Our target is chloramphenicol acetyltransferase from Bacteroidota.

Here is its sequence: MKEFDVENWNRNAQYQFFKTYEDPFFNITANLDITNLYKYCKQNDFSFSLACLYISLKCANEITEFKLRLKNDKVYVFETVNIGSTVLNDDFTFSFCDFEFQKTMAEFDAKGKIVLENHKNGIVFNAQEDQLGIIHCSTIPWVSFTGFKHARKGDEGLQGIPKLVFGKIFTENEEKRIPFSVEVHHALMDGYHVGLLYDKMQKFIDELV

And here is the minibinder we started from: SMTVADRYSWFIAEQFRLTDRLWQAQADGGEDGEAEAERLQRELFELMEDFRDYSLENGDEDGLAYLAQ

This is the structural model for those sequences.
């Protein structure tokens, strides 16, 4: 990571305003149409779960604000971020299943399946407590939620790691949809950037052939 | 003999795989897809319960903290 030039940032005023907030997080929750993604994964024998991780990761890497982090009263930017699949926990949430960014979905699926097979065989996992170049993603497959709020302990998340959640798939008007929650630090981005993430993800899905 | 970290790794991998199958059943839809989704939801819940029982029986404070969400 390298230090980000806040002085010349067009969001410097917003950054200064929101960085002092006690609760600086905001959430946008909306559905994605995954009909084409589901078909594409079946046709190519790709894991749908890994595909969801990849699409969110790829599109987030295309948006500078999703790669910004706060540390020691400074802003840092990553060239590339990875994605961790976690289970949400009030007290001791750790990323136990990290997936590195890949240039293609096929590569991400293949390497991701190796990561999962290693975990299945009980390979010792090292917690990466200080890893900032990551996005956290989890699932709540029980509920087709329309809103979401992460429970947070103390200063959890003040370094600006985005938290993503996928919900229970449902069918509406013959389209297959999945709830998608994006919760981020308002000093680092606005609803515009979250909207960009949704738009990029939906466009990527719609263009799969 | 698995360590606590090995048990976490195994549990997370299995939870991921069951969630993937559950999502496929939900996306399939229809009477067969709904029945399969209900079965997979029970399996996933049982996996979480089994991990909780393991953590309690072994005095595994890290496992219990993980499940306290």
């Amino acid at each position: 990571m390298k230090e980000f030039d806040v002085e010349n940032w067009n969001r410097n005023a917003q950054y200064q305003f929101f960085k002092t907030y006690e609760d600086p997080f905001f959430n946008i929750t909306a559905n994605l149409d995954i009909t084409n993604l589901y078909k594409y994964c079946k046709q190519n024998d790709f894991s749908f779960s890994l595909a969801c991780l990849y699409i969110s990761l790829k599109c987030a890497n295309e948006i500078t604000e999703f790669k910004l982090r706060l540390k020691n009263d400074k802003v840092y930017v990553f060239e590339t971020v990875n994605i961790g699949s976690t289970v949400l926990n009030d007290d001791f949430t750790f990323s136990f299943c990290d997936f590195e960014f890949q240039k293609t979905m096929a590569e991400f699926d293949a390497k991701g399946k190796i990561v999962l097979e290693n975990h299945k065989n009980g390979i010792v996992f090292n917690a990466q407590e200080d890893q900032l170049g990551i996005i956290h993603c989890s699932t709540i497959p029980w509920v087709s939620f329309t809103g979401f709020k992460h429970a947070r302990k103390g200063d959890e998340g003040l370094q600006g790691i985005p938290k993503l959640v996928f919900g229970k798939i449902f069918t509406e008007n013959e389209e297959k949809r999945i709830p998608f929650s994006v919760e981020v630090h308002h000093a680092l981005m606005d609803g515009y950037h979250v909207g960009l993430l949704y738009d990029k993800m939906q466009k990527f899905i719609d263009e799969l052939v | 003999s698995m360590t606590v970290a090995d048990r976490y790794s195994w549990f997370i991998a299995e939870q991921f795989r069951l969630t993937d199958r559950l999502w496929q059943a939900q996306a399939d839809g229809g009477e067969d897809g709904e029945a399969e989704a209900e079965r997979l939801q029970r399996e996933l819940f049982e996996l979480m319960e089994d991990f909780r029982d393991y953590s309690l029986e072994n005095g595994d404070e890290d496992g219990l903290a993980y499940l306290a969400q």

Every structure and outcome that follows was computed, by predicting the complex and judging its interface, and none was measured.

We began with D20N, in the binder's first helix. The aspartate hydrogen-bonded to the target's S47 and S49, and to the backbone of F48 and S49. Given D20N, the binder was predicted to bind about as well as before, so the start remained the best design so far. Asparagine kept those hydrogen bonds, which suggested that they did not depend on a negative charge.

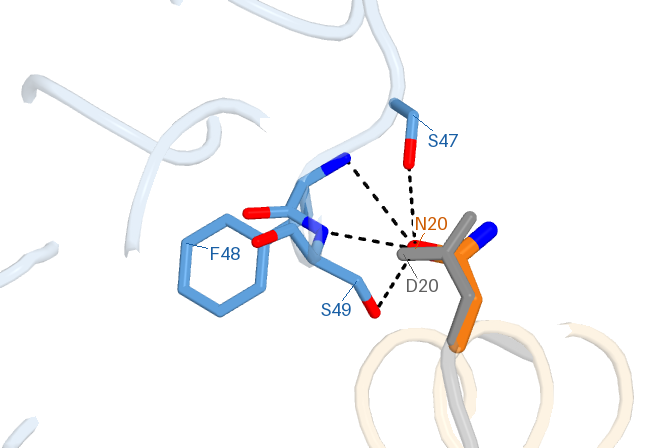
D20N is shown with the old side chain in gray, the new one in orange, and target residues S47, F48 and S49 in blue. Here and below, any dashes link polar atoms that lie close in one sampled model; the description keeps to bonds found in a majority of the models.

Next came A27E, farther along that helix, where alanine lay against the target's Y38 and I169 and hydrogen-bonded to K176 through its backbone. In the model, A27E made the binder far less sticky toward the target, and it was dropped. The binder could not be placed reliably, leaving no new contacts to read. Perhaps a long, charged side chain did not fit where a methyl group had sat.

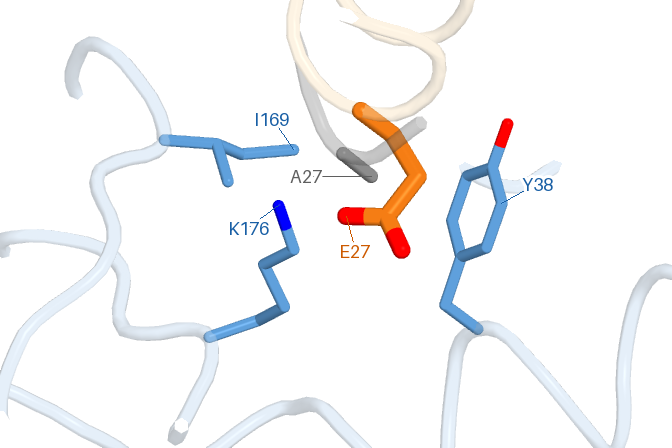
A27E is shown with target residues Y38, I169 and K176.

Another design paired A13H with Q26M, both in the first helix. A13 rested on the target's H119 and K120, while Q26 touched its K168 and I169 and hydrogen-bonded to the backbone of P141 and I169. Predicted binding after the pair was far weaker, and neither was kept. Again, no trustworthy bound arrangement emerged. Histidine may have been too bulky, and methionine lacks glutamine's hydrogen-bonding amide, but we could not separate their effects.

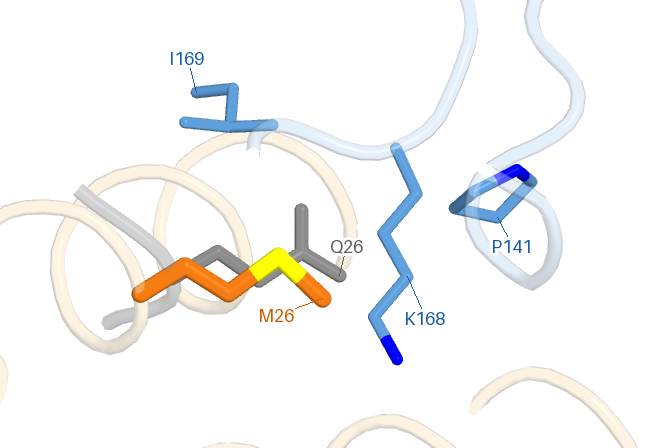
Q26M is shown with target residues P141, K168 and I169.

Then came D6Q, near the beginning of the first helix, where aspartate touched the target's G122. The modelled interface after D6Q was more stable, and this became the best design so far. Glutamine touched the same glycine, and the binder's D62, in the third helix, gained contact with the target's F96. A neutral amide may have been easier to shield from water than a carboxylate, though the contacts did not settle the cause.

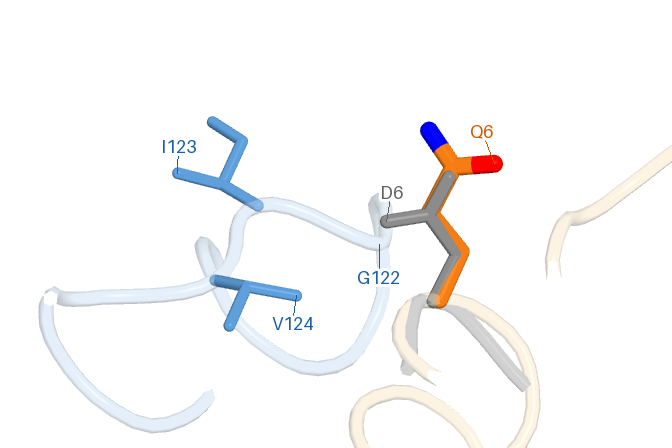
D6Q is shown with target residues G122, I123 and V124.

With Q6 in place, we turned to D28E, at the other end of the helix. The aspartate made a hydrogen bond to the target's Y38 and a salt bridge with K42. With D28E, the binder was expected to bind much the same, and D28 stayed. Glutamate preserved both interactions and also leaned on Y38, so apparently either acid could reach these partners.

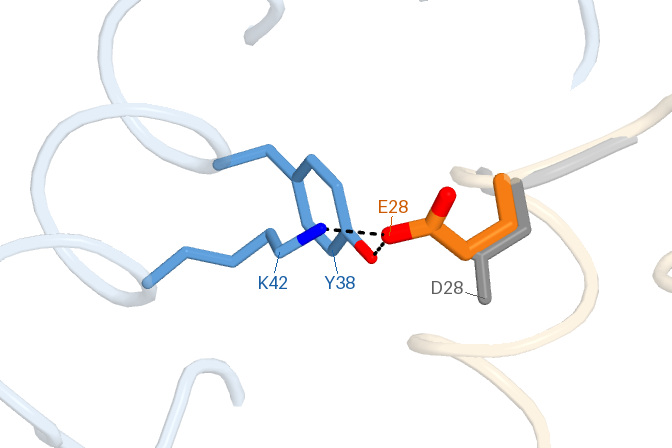
D28E is shown with target residues Y38 and K42.

The substitution Y8N replaced a first-helix tyrosine that lay against the target's F96. In the prediction, Y8N made the binder stickier toward the target, and it joined Q6 in the best design so far. Asparagine still touched F96, and no new contact accounted for the gain. We could infer only that this phenylalanine did not need an aromatic partner at binder position 8.

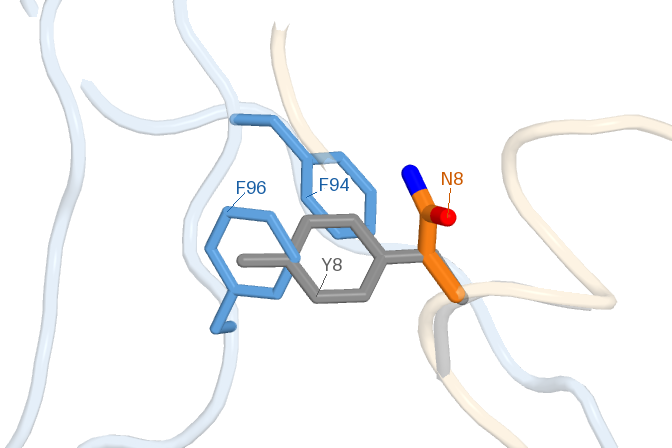
Y8N is shown with target residues F94 and F96.

On that background, F11Y added a hydroxyl to a first-helix phenylalanine that had no consistent contact with the target. Computed binding after F11Y was about the same, so F11 remained. Tyrosine found no lasting partner either, presumably because this position lay outside the binding surface.

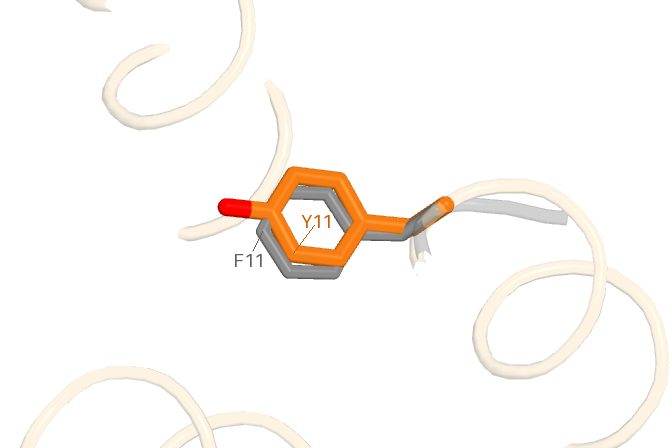
F11Y is shown with no target residue near enough to be drawn.

The next design combined A13I and T19L in the first helix. The alanine sat against the target's H119 and K120, and the threonine against its T139 and P141. The predicted interface after these substitutions was far less stable, and both were set aside. Leucine kept threonine's partners, while isoleucine touched the target's L116 and H119 but not K120. Nearby, the binder's A5 lost the target's V124, and the binder's Q6 and S9 lost G122. A branched side chain at position 13 might have pried that end of the helix away, although T19L could also have contributed.

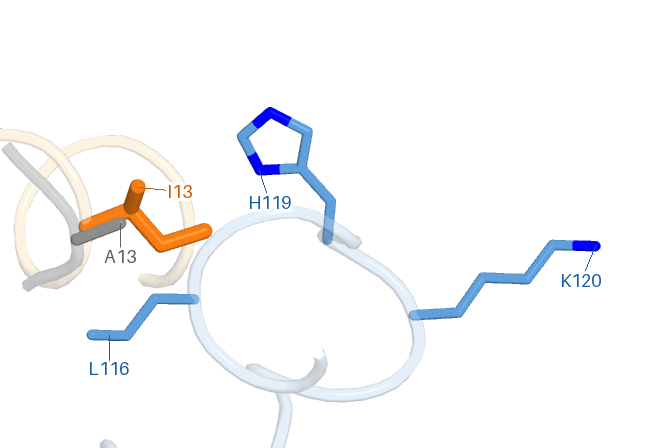
A13I is shown with target residues L116, H119 and K120.

We then looked at Q26I together with A65T. The binder's Q26 hydrogen-bonded to the target backbone at P141 and I169 and touched K168 and I169, while A65, in the third helix, only grazed the target's V87. Given both substitutions, the binder was predicted to bind worse, so neither went forward. Isoleucine still met K168 and I169 but made no hydrogen bonds, and threonine settled against V87. The binder's A27 also lost contact with I169. Losing the bonds to the target backbone was a plausible cause, though Q26I was never tested alone.

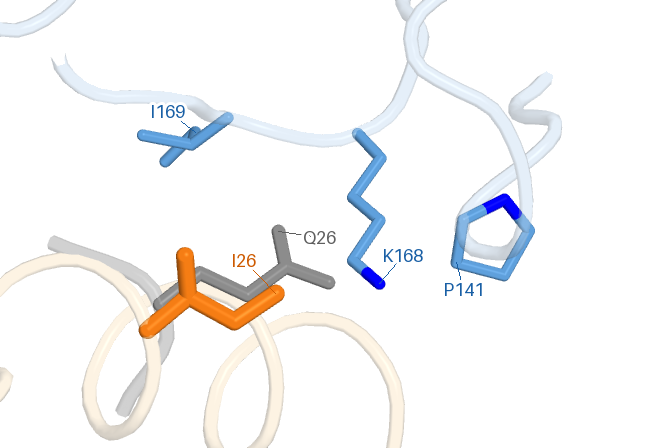
Q26I is shown with target residues P141, K168 and I169.

Also in the third helix, D62L replaced an aspartate that hydrogen-bonded to the target's N89 and touched F94 and F96. In the model, D62L left the binder about as sticky as before, and D62 was retained. Leucine lay against the same residues without the hydrogen bond. A greasier contact with the aromatic rings may have roughly paid for the lost polar one.

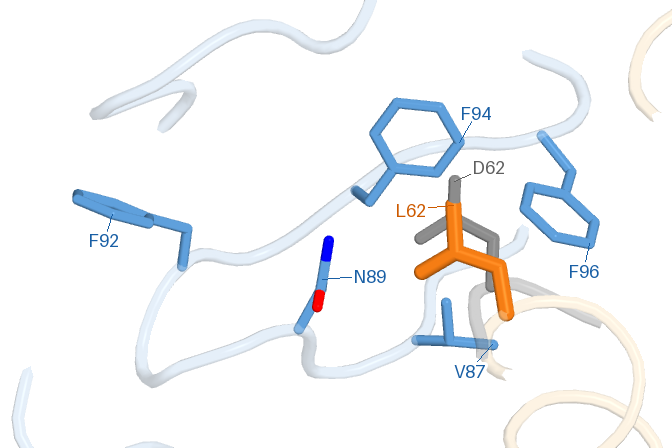
D62L is shown with target residues V87, N89, F92, F94 and F96.

Back in the first helix, N8R came with Q24M. The asparagine touched the target's F96, and the glutamine just brushed its Y38. Predicted binding after the pair was stronger, and the best design so far now carried Q6, R8 and M24. Arginine stayed on F96, while methionine nestled against the target's Y38, K42 and F48. A flexible, nonpolar side chain suits aromatic rings and the hydrocarbon stem of a lysine, so that was an attractive explanation, but the gain could have come from either substitution or both.

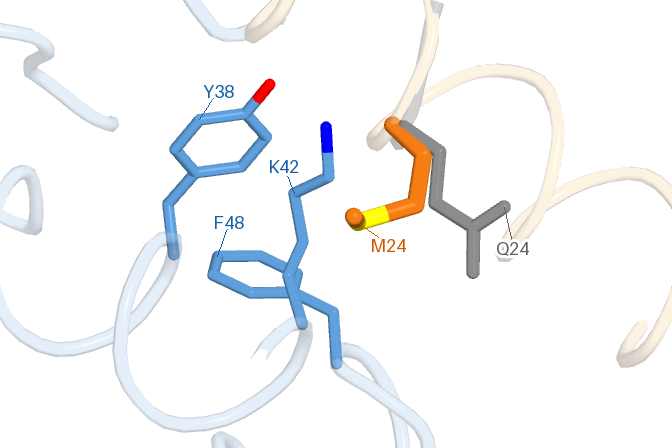
Q24M is shown with target residues Y38, K42 and F48.

D28E then returned on this new background, where aspartate still held the target's Y38 by a hydrogen bond and K42 by a salt bridge. The modelled interface after D28E was about as stable as before, and the substitution was not adopted. Glutamate made the same interactions, again suggesting that the extra length mattered little.

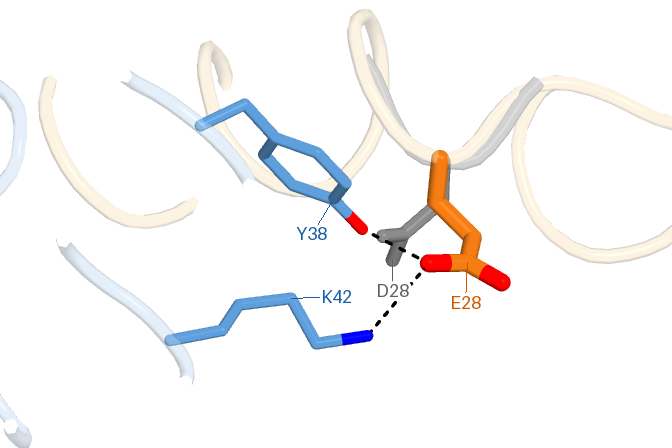
D28E is shown beside the target's Y38 and K42.

Next, S9T added a methyl group to a first-helix serine that rested on the target's H119. With S9T, the binder was expected to bind about equally well, so serine stayed. Threonine kept that contact, hydrogen-bonded to the H119 backbone and reached the target's V124, while the binder's Y66 lost the target's S85. These changes may have offset each other, or simply been too small to matter.

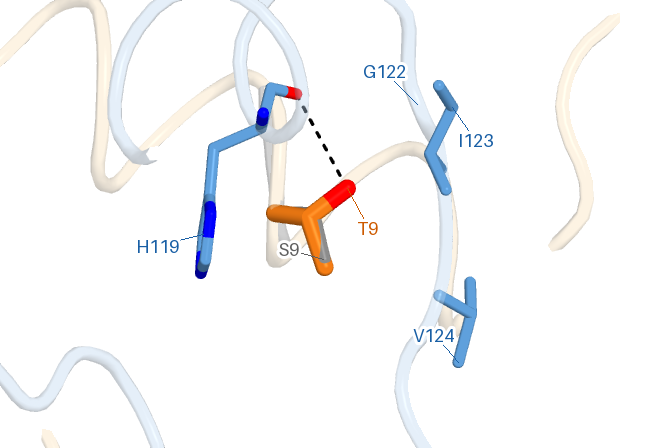
S9T is shown with target residues H119, G122, I123 and V124.

R17E reversed the charge of a first-helix arginine that had no regular partner on the target. In the prediction, R17E made the binder neither noticeably more nor less sticky, and it was not carried forward. Yet glutamate formed a salt bridge with the target's K120, as did the binder's E14. Surface salt bridges often return little more than the cost of pulling their charges from water, which may have been the case here.

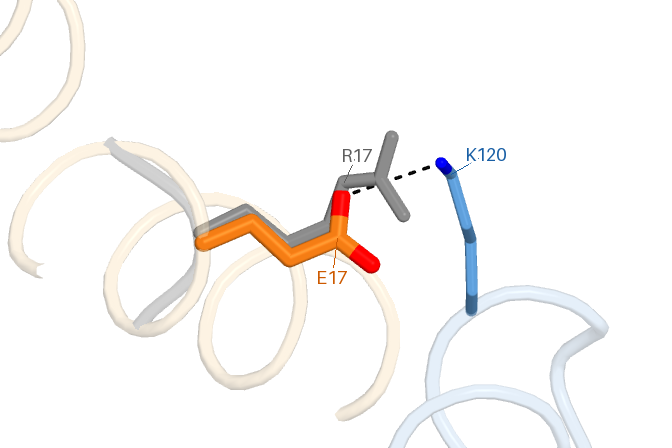
R17E is shown with target residue K120.

With A27V, we revisited the binder alanine that touched the target's Y38 and I169 and bonded to K176 through its backbone. Computed binding after A27V was weaker, and alanine was kept. Valine retained those interactions and also pressed on K176, but the target's K42 lost both its contact with the binder's M24 and its salt bridge with D28. Taken with the glutamate result, this suggested that position 27 had little room for anything larger than alanine.

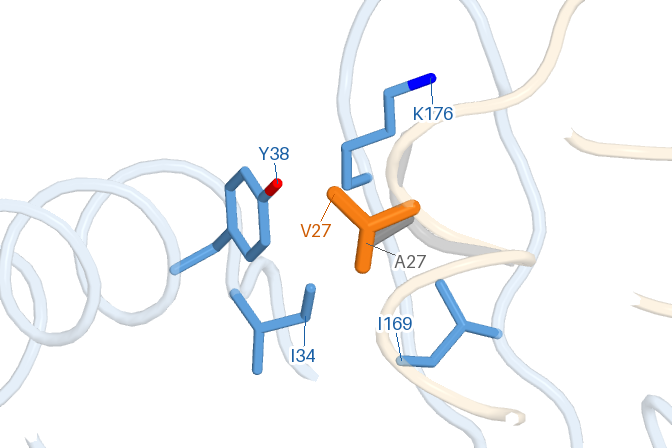
A27V is shown with target residues I34, Y38, I169 and K176.

D20N also came around again, now alongside Q6, R8 and M24. The aspartate still hydrogen-bonded to the target's S47 and S49 and the backbone of F48 and S49. The predicted interface after D20N was about as stable as before, so D20 remained. Asparagine lost the bond to S47 but kept the rest, and apparently a neutral polar group was again enough.

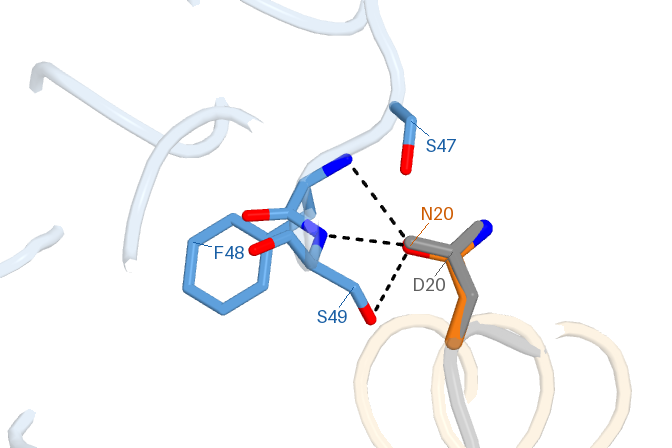
D20N is shown beside the target's S47, F48 and S49.

The best design overall therefore differed from the start by D6Q, Y8R and Q24M. It was predicted to bind far better than the start, and its interface was modelled with confidence.

Here is its sequence: SMTVAQRRSWFIAEQFRLTDRLWMAQADGGEDGEAEAERLQRELFELMEDFRDYSLENGDEDGLAYLAQ

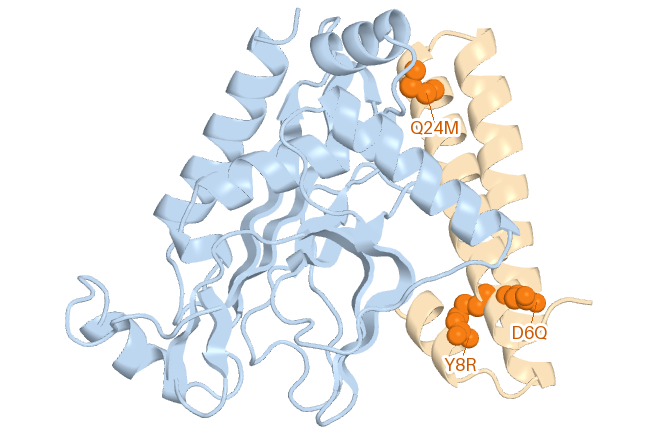
The whole final complex is shown with the target in pale blue, the binder in pale orange, and the side chains changed from the start as orange spheres.

So what did this target want from a binder? The predictions favored a first helix with large hydrophobic side chains: F16 against the target's L50, L53, F99 and L116, and W23 against its F48, F166, I169 and I178. The binder's second helix gathered Q41, L44, F45 and M48 around the target's W142. None of these positions was varied, so their importance was inferred from contacts alone.

Among the binder positions that did vary, the predictions favored glutamine over aspartate at 6, asparagine over tyrosine at 8, and, better still, arginine at 8 paired with methionine at 24. They accepted aspartate or asparagine at 20 for hydrogen bonding around the target's S49, and either acid at 28 opposite its K42. Extra polar interactions from binder positions 9 and 17 brought no clear benefit. What they disfavored was anything tried in place of alanine at 27 and, on the less certain evidence of paired substitutions, adding bulk at 13 or giving up the glutamine at 26 that held the target's backbone.